Fitting a minibinder to a Clostridium botulinum enzyme

The surface this binder covers is built from helices, a short stretch of strand and an extended loop, with hydrophobic side chains lying among charged and polar ones. It belongs to an aminotransferase class I/II-fold pyridoxal phosphate-dependent enzyme from Clostridium botulinum, and the sequence used here may be a single domain of that protein.

Target sequence: MVSKKLRELNFNILYSETTIIPIIIGDVEKTIEISKYLLEKCIYIPVICALSVPNGTSRLRISLMATHTKQDLELVLEKLKTIGKLLNII

Starting minibinder, 93 residues: PPKYLNLGPPAPPDDPNVVFRIDGVLDPKDPKKIVYIFDANLKKGKITKDEAKKIFRDFVKKNKDKISPDQLVFRAIDKDGNVTEESAEDALQ

All the structures and binding outcomes here come from computation, and none from measurement. Each candidate makes one or two replacements in the binder and is compared with the baseline, the best design so far. Replacements carry forward only when their candidate becomes the new baseline.

Problem: Does changing proline 12 to glutamate confer improved recognition of the target?

Solution: No; predicted recognition is essentially unaffected, and the baseline stays. Pro12, in a binder loop, rests against target Arg61. Glutamate could in principle pair with that arginine, but it finds no lasting partner, and binder Ile22 loses touch with target Cys49. Opposite charges do not guarantee a salt bridge.

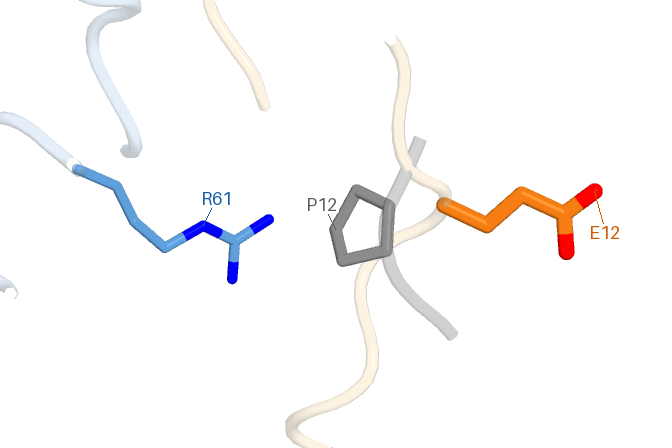
Proline 12 to glutamate beside target Arg61, with the old side chain in gray, the new one in orange and the target in blue. Dashes in these pictures mark polar contacts in a single prediction; some don't hold up in repeat predictions, and the text doesn't count them.

Problem: Assume lysine 33 to arginine and phenylalanine 59 to tyrosine are introduced. Is binding predicted to drop?

Solution: Yes, it is predicted to drop sharply, and no reliable bound arrangement emerges. The binder's loop residue Lys33 has no steady contact, whereas Phe59, on its first helix, lies against target Val28, Glu29 and Ile32. An added hydroxyl may be hard to accommodate on that largely nonpolar patch, though the two replacements cannot be judged separately.

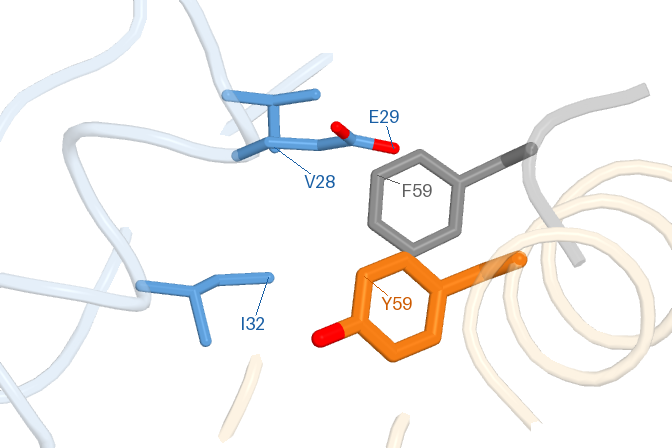
Phenylalanine 59 to tyrosine, with target Val28, Glu29 and Ile32.

Problem: What's the likely effect of isoleucine 22 to tyrosine?

Solution: Likely a large loss in binding. Ile22, on the binder's first strand, nestles against target Val47 and Cys49. With tyrosine there, the binder cannot be placed with confidence, suggesting that a space suited to an aliphatic side chain cannot take a long, polar-tipped ring.

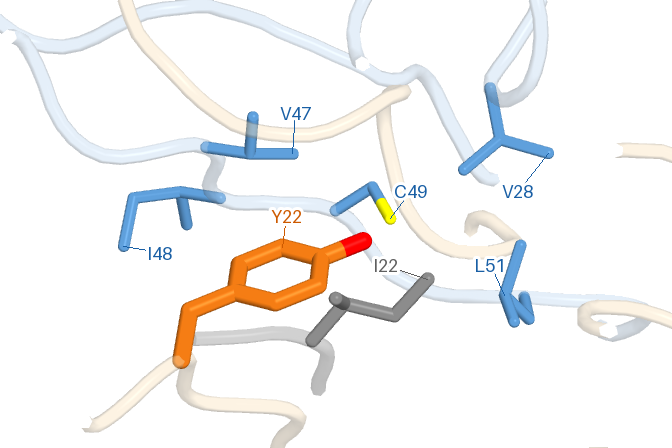
Isoleucine 22 to tyrosine, laid onto the earlier design's pose, with target Val28, Val47, Ile48, Cys49 and Leu51.

Problem: Does changing arginine 21 to glutamine improve recognition of the target?

Solution: No; modelled recognition stays about level, so arginine remains. Arg21, on the binder's first strand, leans on target Ile48. Glutamine keeps that contact and adds target Pro46, while binder Asn6 meets target Tyr44. The positive charge seems dispensable here.

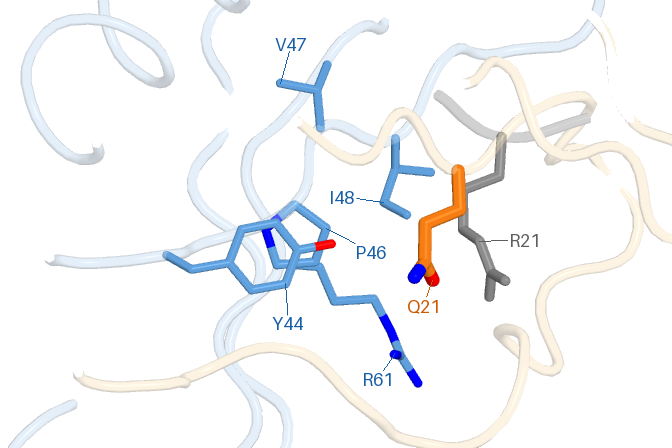
Arginine 21 to glutamine, with the old binder laid onto the new pose, near target Tyr44, Pro46 and Ile48.

Problem: Suppose proline 12 to phenylalanine and isoleucine 55 to valine are made together. Is binding predicted to drop?

Solution: Yes, it is predicted to drop, and the bound position becomes uncertain. In the baseline, binder Pro12 touches target Arg61, and Ile55 on the binder's first helix meets target Leu51 and Ser52. The shorter valine may loosen that fit, or phenylalanine may disturb the loop; either could be responsible.

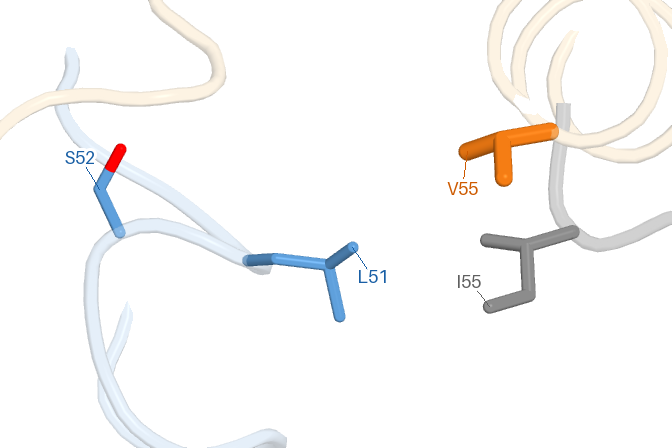
Isoleucine 55 to valine, with target Leu51 and Ser52.

Problem: What's the likely effect of tyrosine 36 to tryptophan?

Solution: A predicted gain in binding, and this candidate becomes the baseline. Tyr36, on the binder's second strand, contacts target Ile32. Tryptophan keeps that contact and extends along the target helix to Ser35 and Lys36, so its broader ring probably covers surface that tyrosine leaves open. Elsewhere, binder Asn17 gains a backbone hydrogen bond with target Leu51.

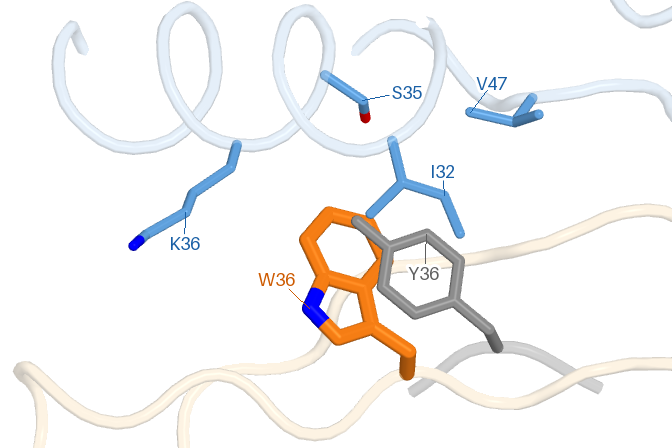
Tyrosine 36 to tryptophan, with target Ile32, Ser35, Lys36 and Val47.

Problem: Do isoleucine 22 to proline and aspartate 23 to methionine confer improved recognition?

Solution: No, predicted recognition worsens greatly, leaving no convincing complex. In this baseline, binder Ile22 touches target Ile32 and Val47 and pairs with the latter's backbone, while binder Asp23 hydrogen-bonds to target Tyr44. Proline lacks an amide hydrogen and suits strands poorly, and methionine cannot reproduce aspartate's polar bond. Both may contribute.

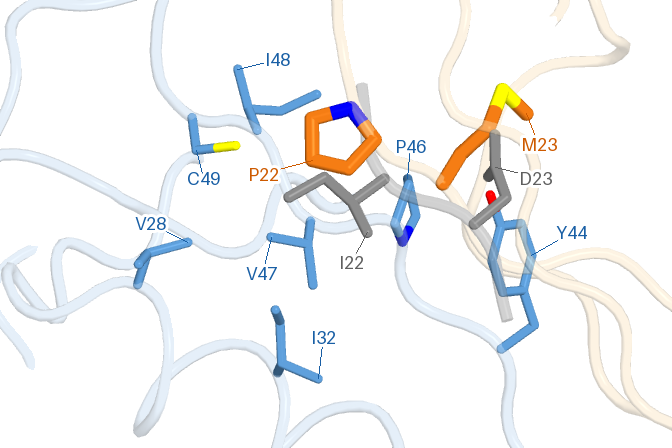
Isoleucine 22 to proline and aspartate 23 to methionine, near target Ile32, Tyr44 and Val47.

Problem: Assume lysine 62 to tyrosine is introduced. Is binding predicted to drop?

Solution: Yes, a steep drop is predicted. Lys62, on the binder's first helix, forms a salt bridge with target Glu29, whereas tyrosine holds on to nothing. Other contacts shift too: binder Lys3 gains a salt bridge with target Asp72, but binder Tyr4 leaves target Leu39 and the backbone bond to target Leu51 disappears. The charge pair at target Glu29 appears to help seat the whole binder.

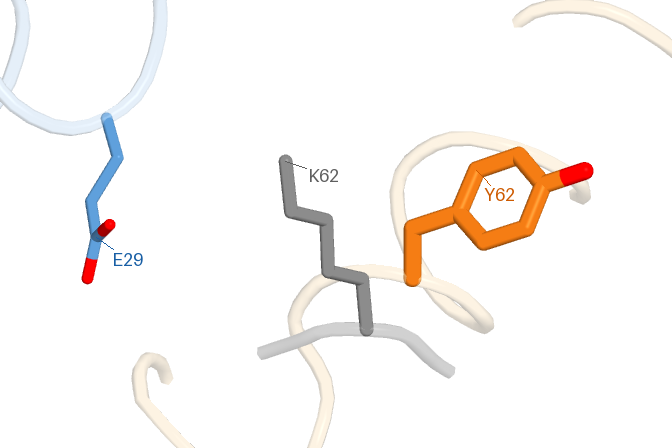
Lysine 62 to tyrosine, with target Glu29.

Problem: What's the likely effect of arginine 21 to phenylalanine with aspartate 23 to glycine?

Solution: Likely a loss in binding. In the current baseline, both of these binder strand residues hydrogen-bond to target Tyr44, and Arg21 also lies against target Pro46 and Ile48. Phenylalanine retains only the Ile48 contact, and glycine merely grazes the tyrosine. Binder Pro9 also parts from target Ser63 and Met65. The missing polar bonds are a plausible cause, as is a more flexible strand.

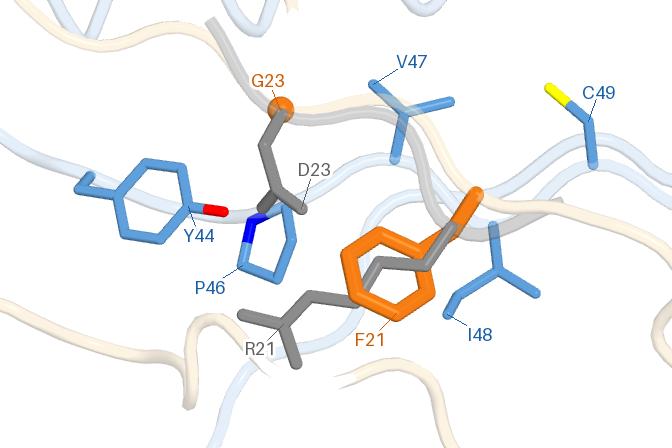
Arginine 21 to phenylalanine and aspartate 23 to glycine, near target Tyr44, Pro46 and Ile48.

Problem: Do tyrosine 4 to phenylalanine and lysine 62 to glutamate improve recognition?

Solution: No, computed recognition is far worse. At binder loop position 4, phenylalanine keeps tyrosine's contacts with target Leu39 and Cys42 and adds target Tyr44. Glutamate at 62 loses the salt bridge to target Glu29, and binder Asn63 lets go of that residue too. Repulsion between like charges would fit the earlier result of removing this lysine, although the phenylalanine may share the blame.

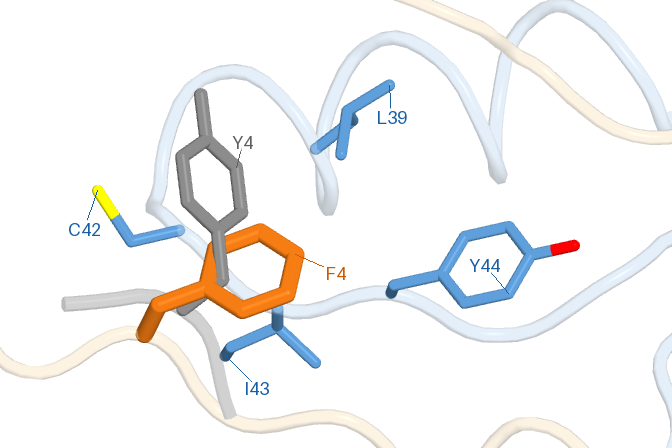
Tyrosine 4 to phenylalanine, with target Leu39, Cys42, Ile43 and Tyr44.

Problem: Suppose the replacement is glycine 24 to alanine. Is binding predicted to drop?

Solution: Yes, it is predicted to fall a long way, with no dependable placement on the target. Gly24, on the binder's first strand, only brushes target Leu39 and Tyr44. Such light contact explains little; perhaps there is no room for a methyl group, or the backbone needs a shape that favors glycine.

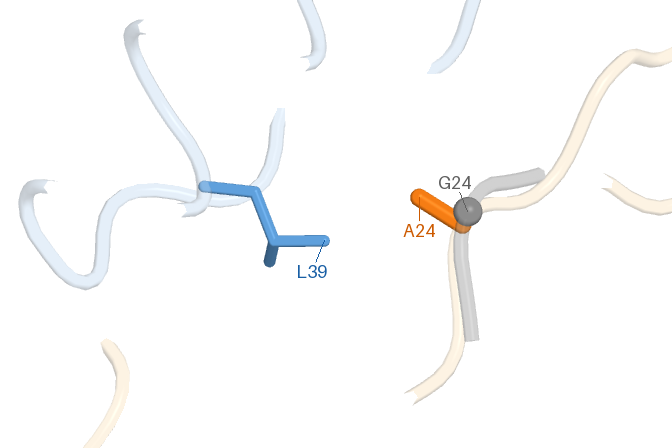
Glycine 24 to alanine, with target Leu39.

Problem: What's the likely effect of proline 12 to glutamate, now that the baseline carries Trp36?

Solution: A predicted gain in binding, and Glu12 joins the baseline. As before, the binder gives up proline's contact with target Arg61, and glutamate forms no stable contact in return. The contacts do not explain the gain, or why the same replacement is neutral in the starting design.

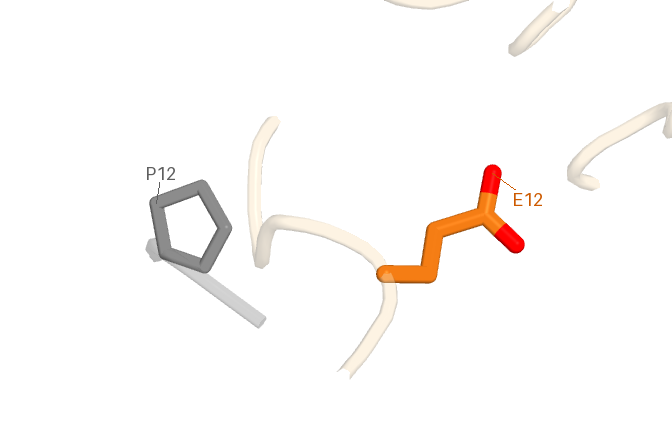
Proline 12 to glutamate, with the old binder laid onto the new pose and no target residue close enough to draw.

Problem: Does changing leucine 5 to glutamine confer improved recognition?

Solution: No, predicted recognition worsens. The binder's loop residue Leu5 makes backbone hydrogen bonds with target Cys42 and Tyr44 and rests on target Asp72. Glutamine preserves all this and adds a hydrogen bond to that aspartate, while binder Lys62 sits less closely against target Glu29. The new bond may not repay the cost of taking polar groups out of water.

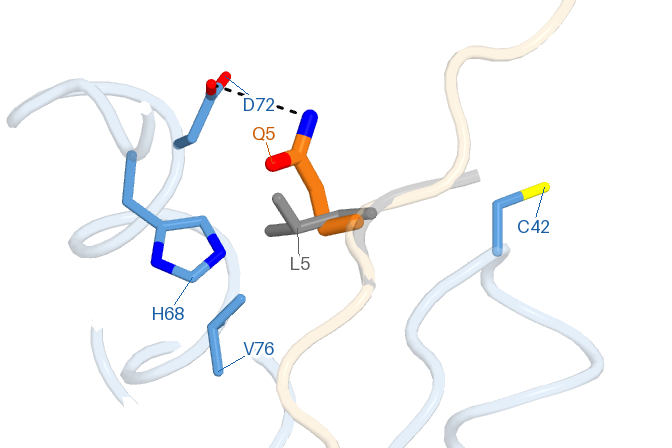
Leucine 5 to glutamine, with target Cys42, His68, Asp72 and Val76.

Problem: Assume valine 19 to proline and aspartate 23 to histidine are introduced. Is binding predicted to drop?

Solution: No, it's predicted to rise, and both replacements enter the baseline. Val19, just before the binder's first strand, bonds to the backbone of target Cys49 and touches target Ala50 and Leu51; proline sits against target Ser52 instead. Histidine keeps aspartate's hydrogen bond and close contact with target Tyr44.

Nearby, binder Phe20 gains contact with target Leu51 and a hydrogen bond to target Ser52, and binder Ile22 reaches target Cys49. Hydrogen bonds from binder Asn17, Phe20 and Arg21 to the target loop are lost in exchange. Proline may steady a better-fitting shape, but neither replacement can be credited alone.

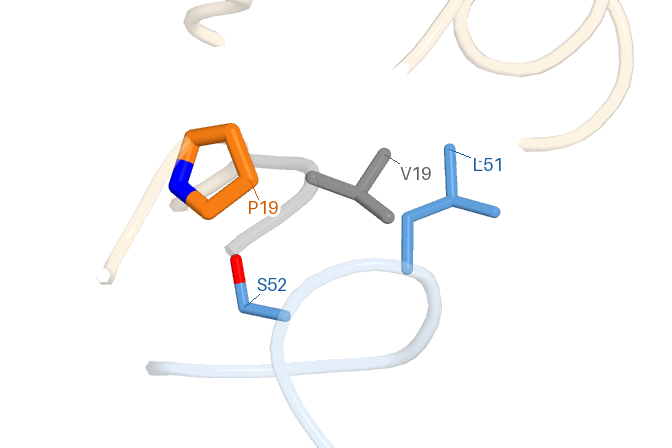
Valine 19 to proline, with the old binder laid onto the new pose, beside target Leu51 and Ser52.

Problem: What's the likely effect of lysine 66 to arginine?

Solution: Likely a large loss in binding. Lys66, on the binder's first helix, has no persistent target contact, yet the arginine version yields no trustworthy complex. The charge is unchanged, and the contacts offer no explanation.

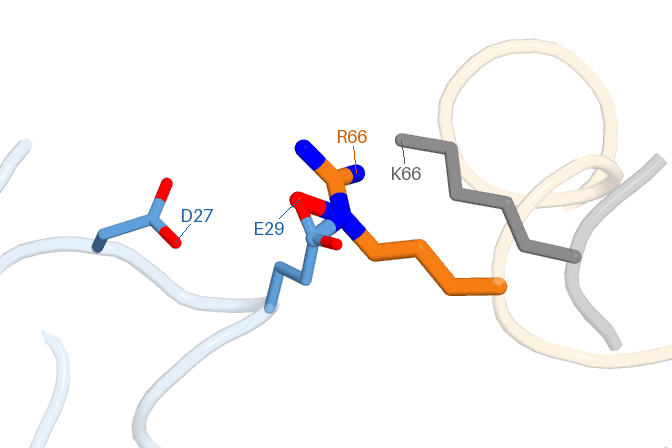
Lysine 66 to arginine, with target Asp27 and Glu29.

Problem: Do tyrosine 4 to phenylalanine and valine 25 to threonine improve recognition?

Solution: No, modelled recognition worsens greatly. Phenylalanine again adds target Tyr44 to its contacts, and threonine, like valine, only skims target Leu39 from the binder's first strand. Target Arg61 switches its salt bridge from binder Asp15 to Glu12, binder Phe20 loses its bond to target Ser52, and binder Ile22 loses its packing against target Val47. Both candidates carrying Phe4 fare badly, which casts suspicion on it, but it is never tested alone.

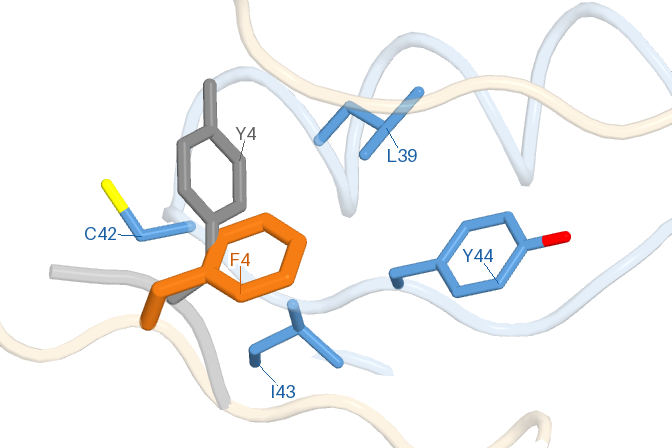
Tyrosine 4 to phenylalanine, beside target Leu39, Cys42, Ile43 and Tyr44.

Problem: Suppose asparagine 6 to methionine and glutamate 51 to glutamine are made together. Is binding predicted to drop?

Solution: No, it's predicted to rise, and this candidate becomes the baseline. In the binder's opening loop, methionine keeps asparagine's contact with target Tyr44 and its backbone hydrogen bond to target His68. On the binder's first helix, glutamine touches target Leu51 just as glutamate does. Binder Leu7 gains contact with target Ile62, binder Pro9 a backbone hydrogen bond to target Tyr44, and binder His23 contact with target Pro46. A greasier side chain beside the tyrosine, or an uncharged one beside the leucine, may allow closer seating.

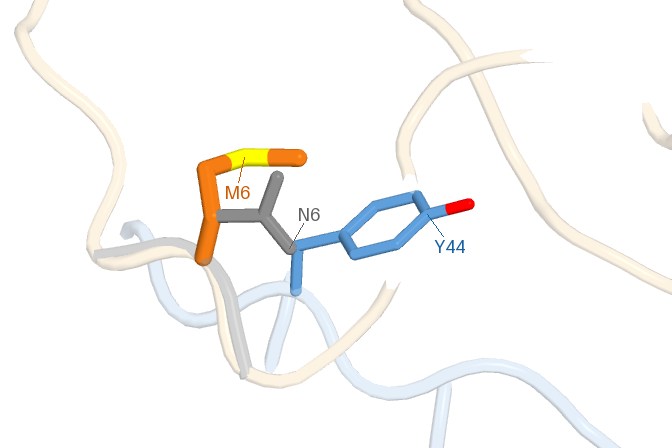
Asparagine 6 to methionine, with target Tyr44.

That last candidate is the best design overall, and it is predicted to bind far better than the start. It carries Met6, Glu12, Pro19, His23, Trp36 and Gln51.

Final sequence: PPKYLMLGPPAEPDDPNVPFRIHGVLDPKDPKKIVWIFDANLKKGKITKDQAKKIFRDFVKKNKDKISPDQLVFRAIDKDGNVTEESAEDALQ

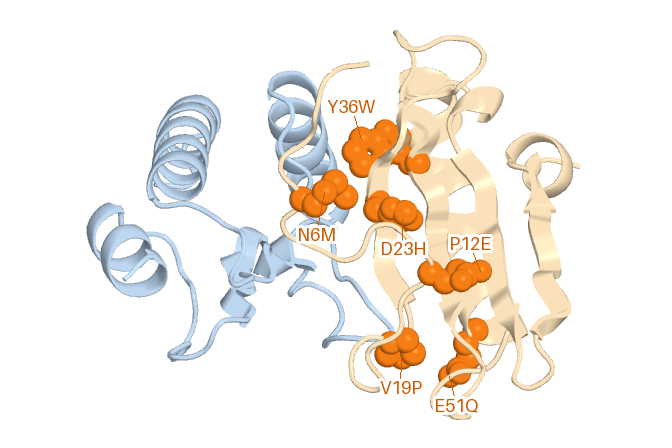
The whole final complex, with the target in pale blue, the binder in pale orange and the side chains that differ from the start as orange spheres.

The predictions favor a binder that pairs its backbone with the target's extended loop and surrounds that pairing with nonpolar side chains. Binder Leu5 and Leu7 bond to the backbone around target Tyr44, with Leu7 also fitting among target Ile45, Ile62, His68 and Val76. Binder Ile22 supplies an aliphatic side chain and a backbone bond at target Val47, and binder Phe20 and Ile55 cover target Leu51. A hydrogen-bonding side chain at binder position 23 appears to suit target Tyr44.

Along the target helix, the predictions favor a broad aromatic ring at binder position 36, phenylalanine at 59, and a positive lysine at 62 facing target Glu29. Binder Pro19 with His23, and Met6 with Gln51, are supported only as pairs, and Glu12 only once Trp36 is present.

They argue against tyrosine at binder position 22, even a methyl group at 24, glutamine at 5, arginine at 66 and loss of the positive charge at 62. Proline at 22, tyrosine at 59, valine at 55 and phenylalanine at 4 also call for caution, though each is seen only alongside another replacement.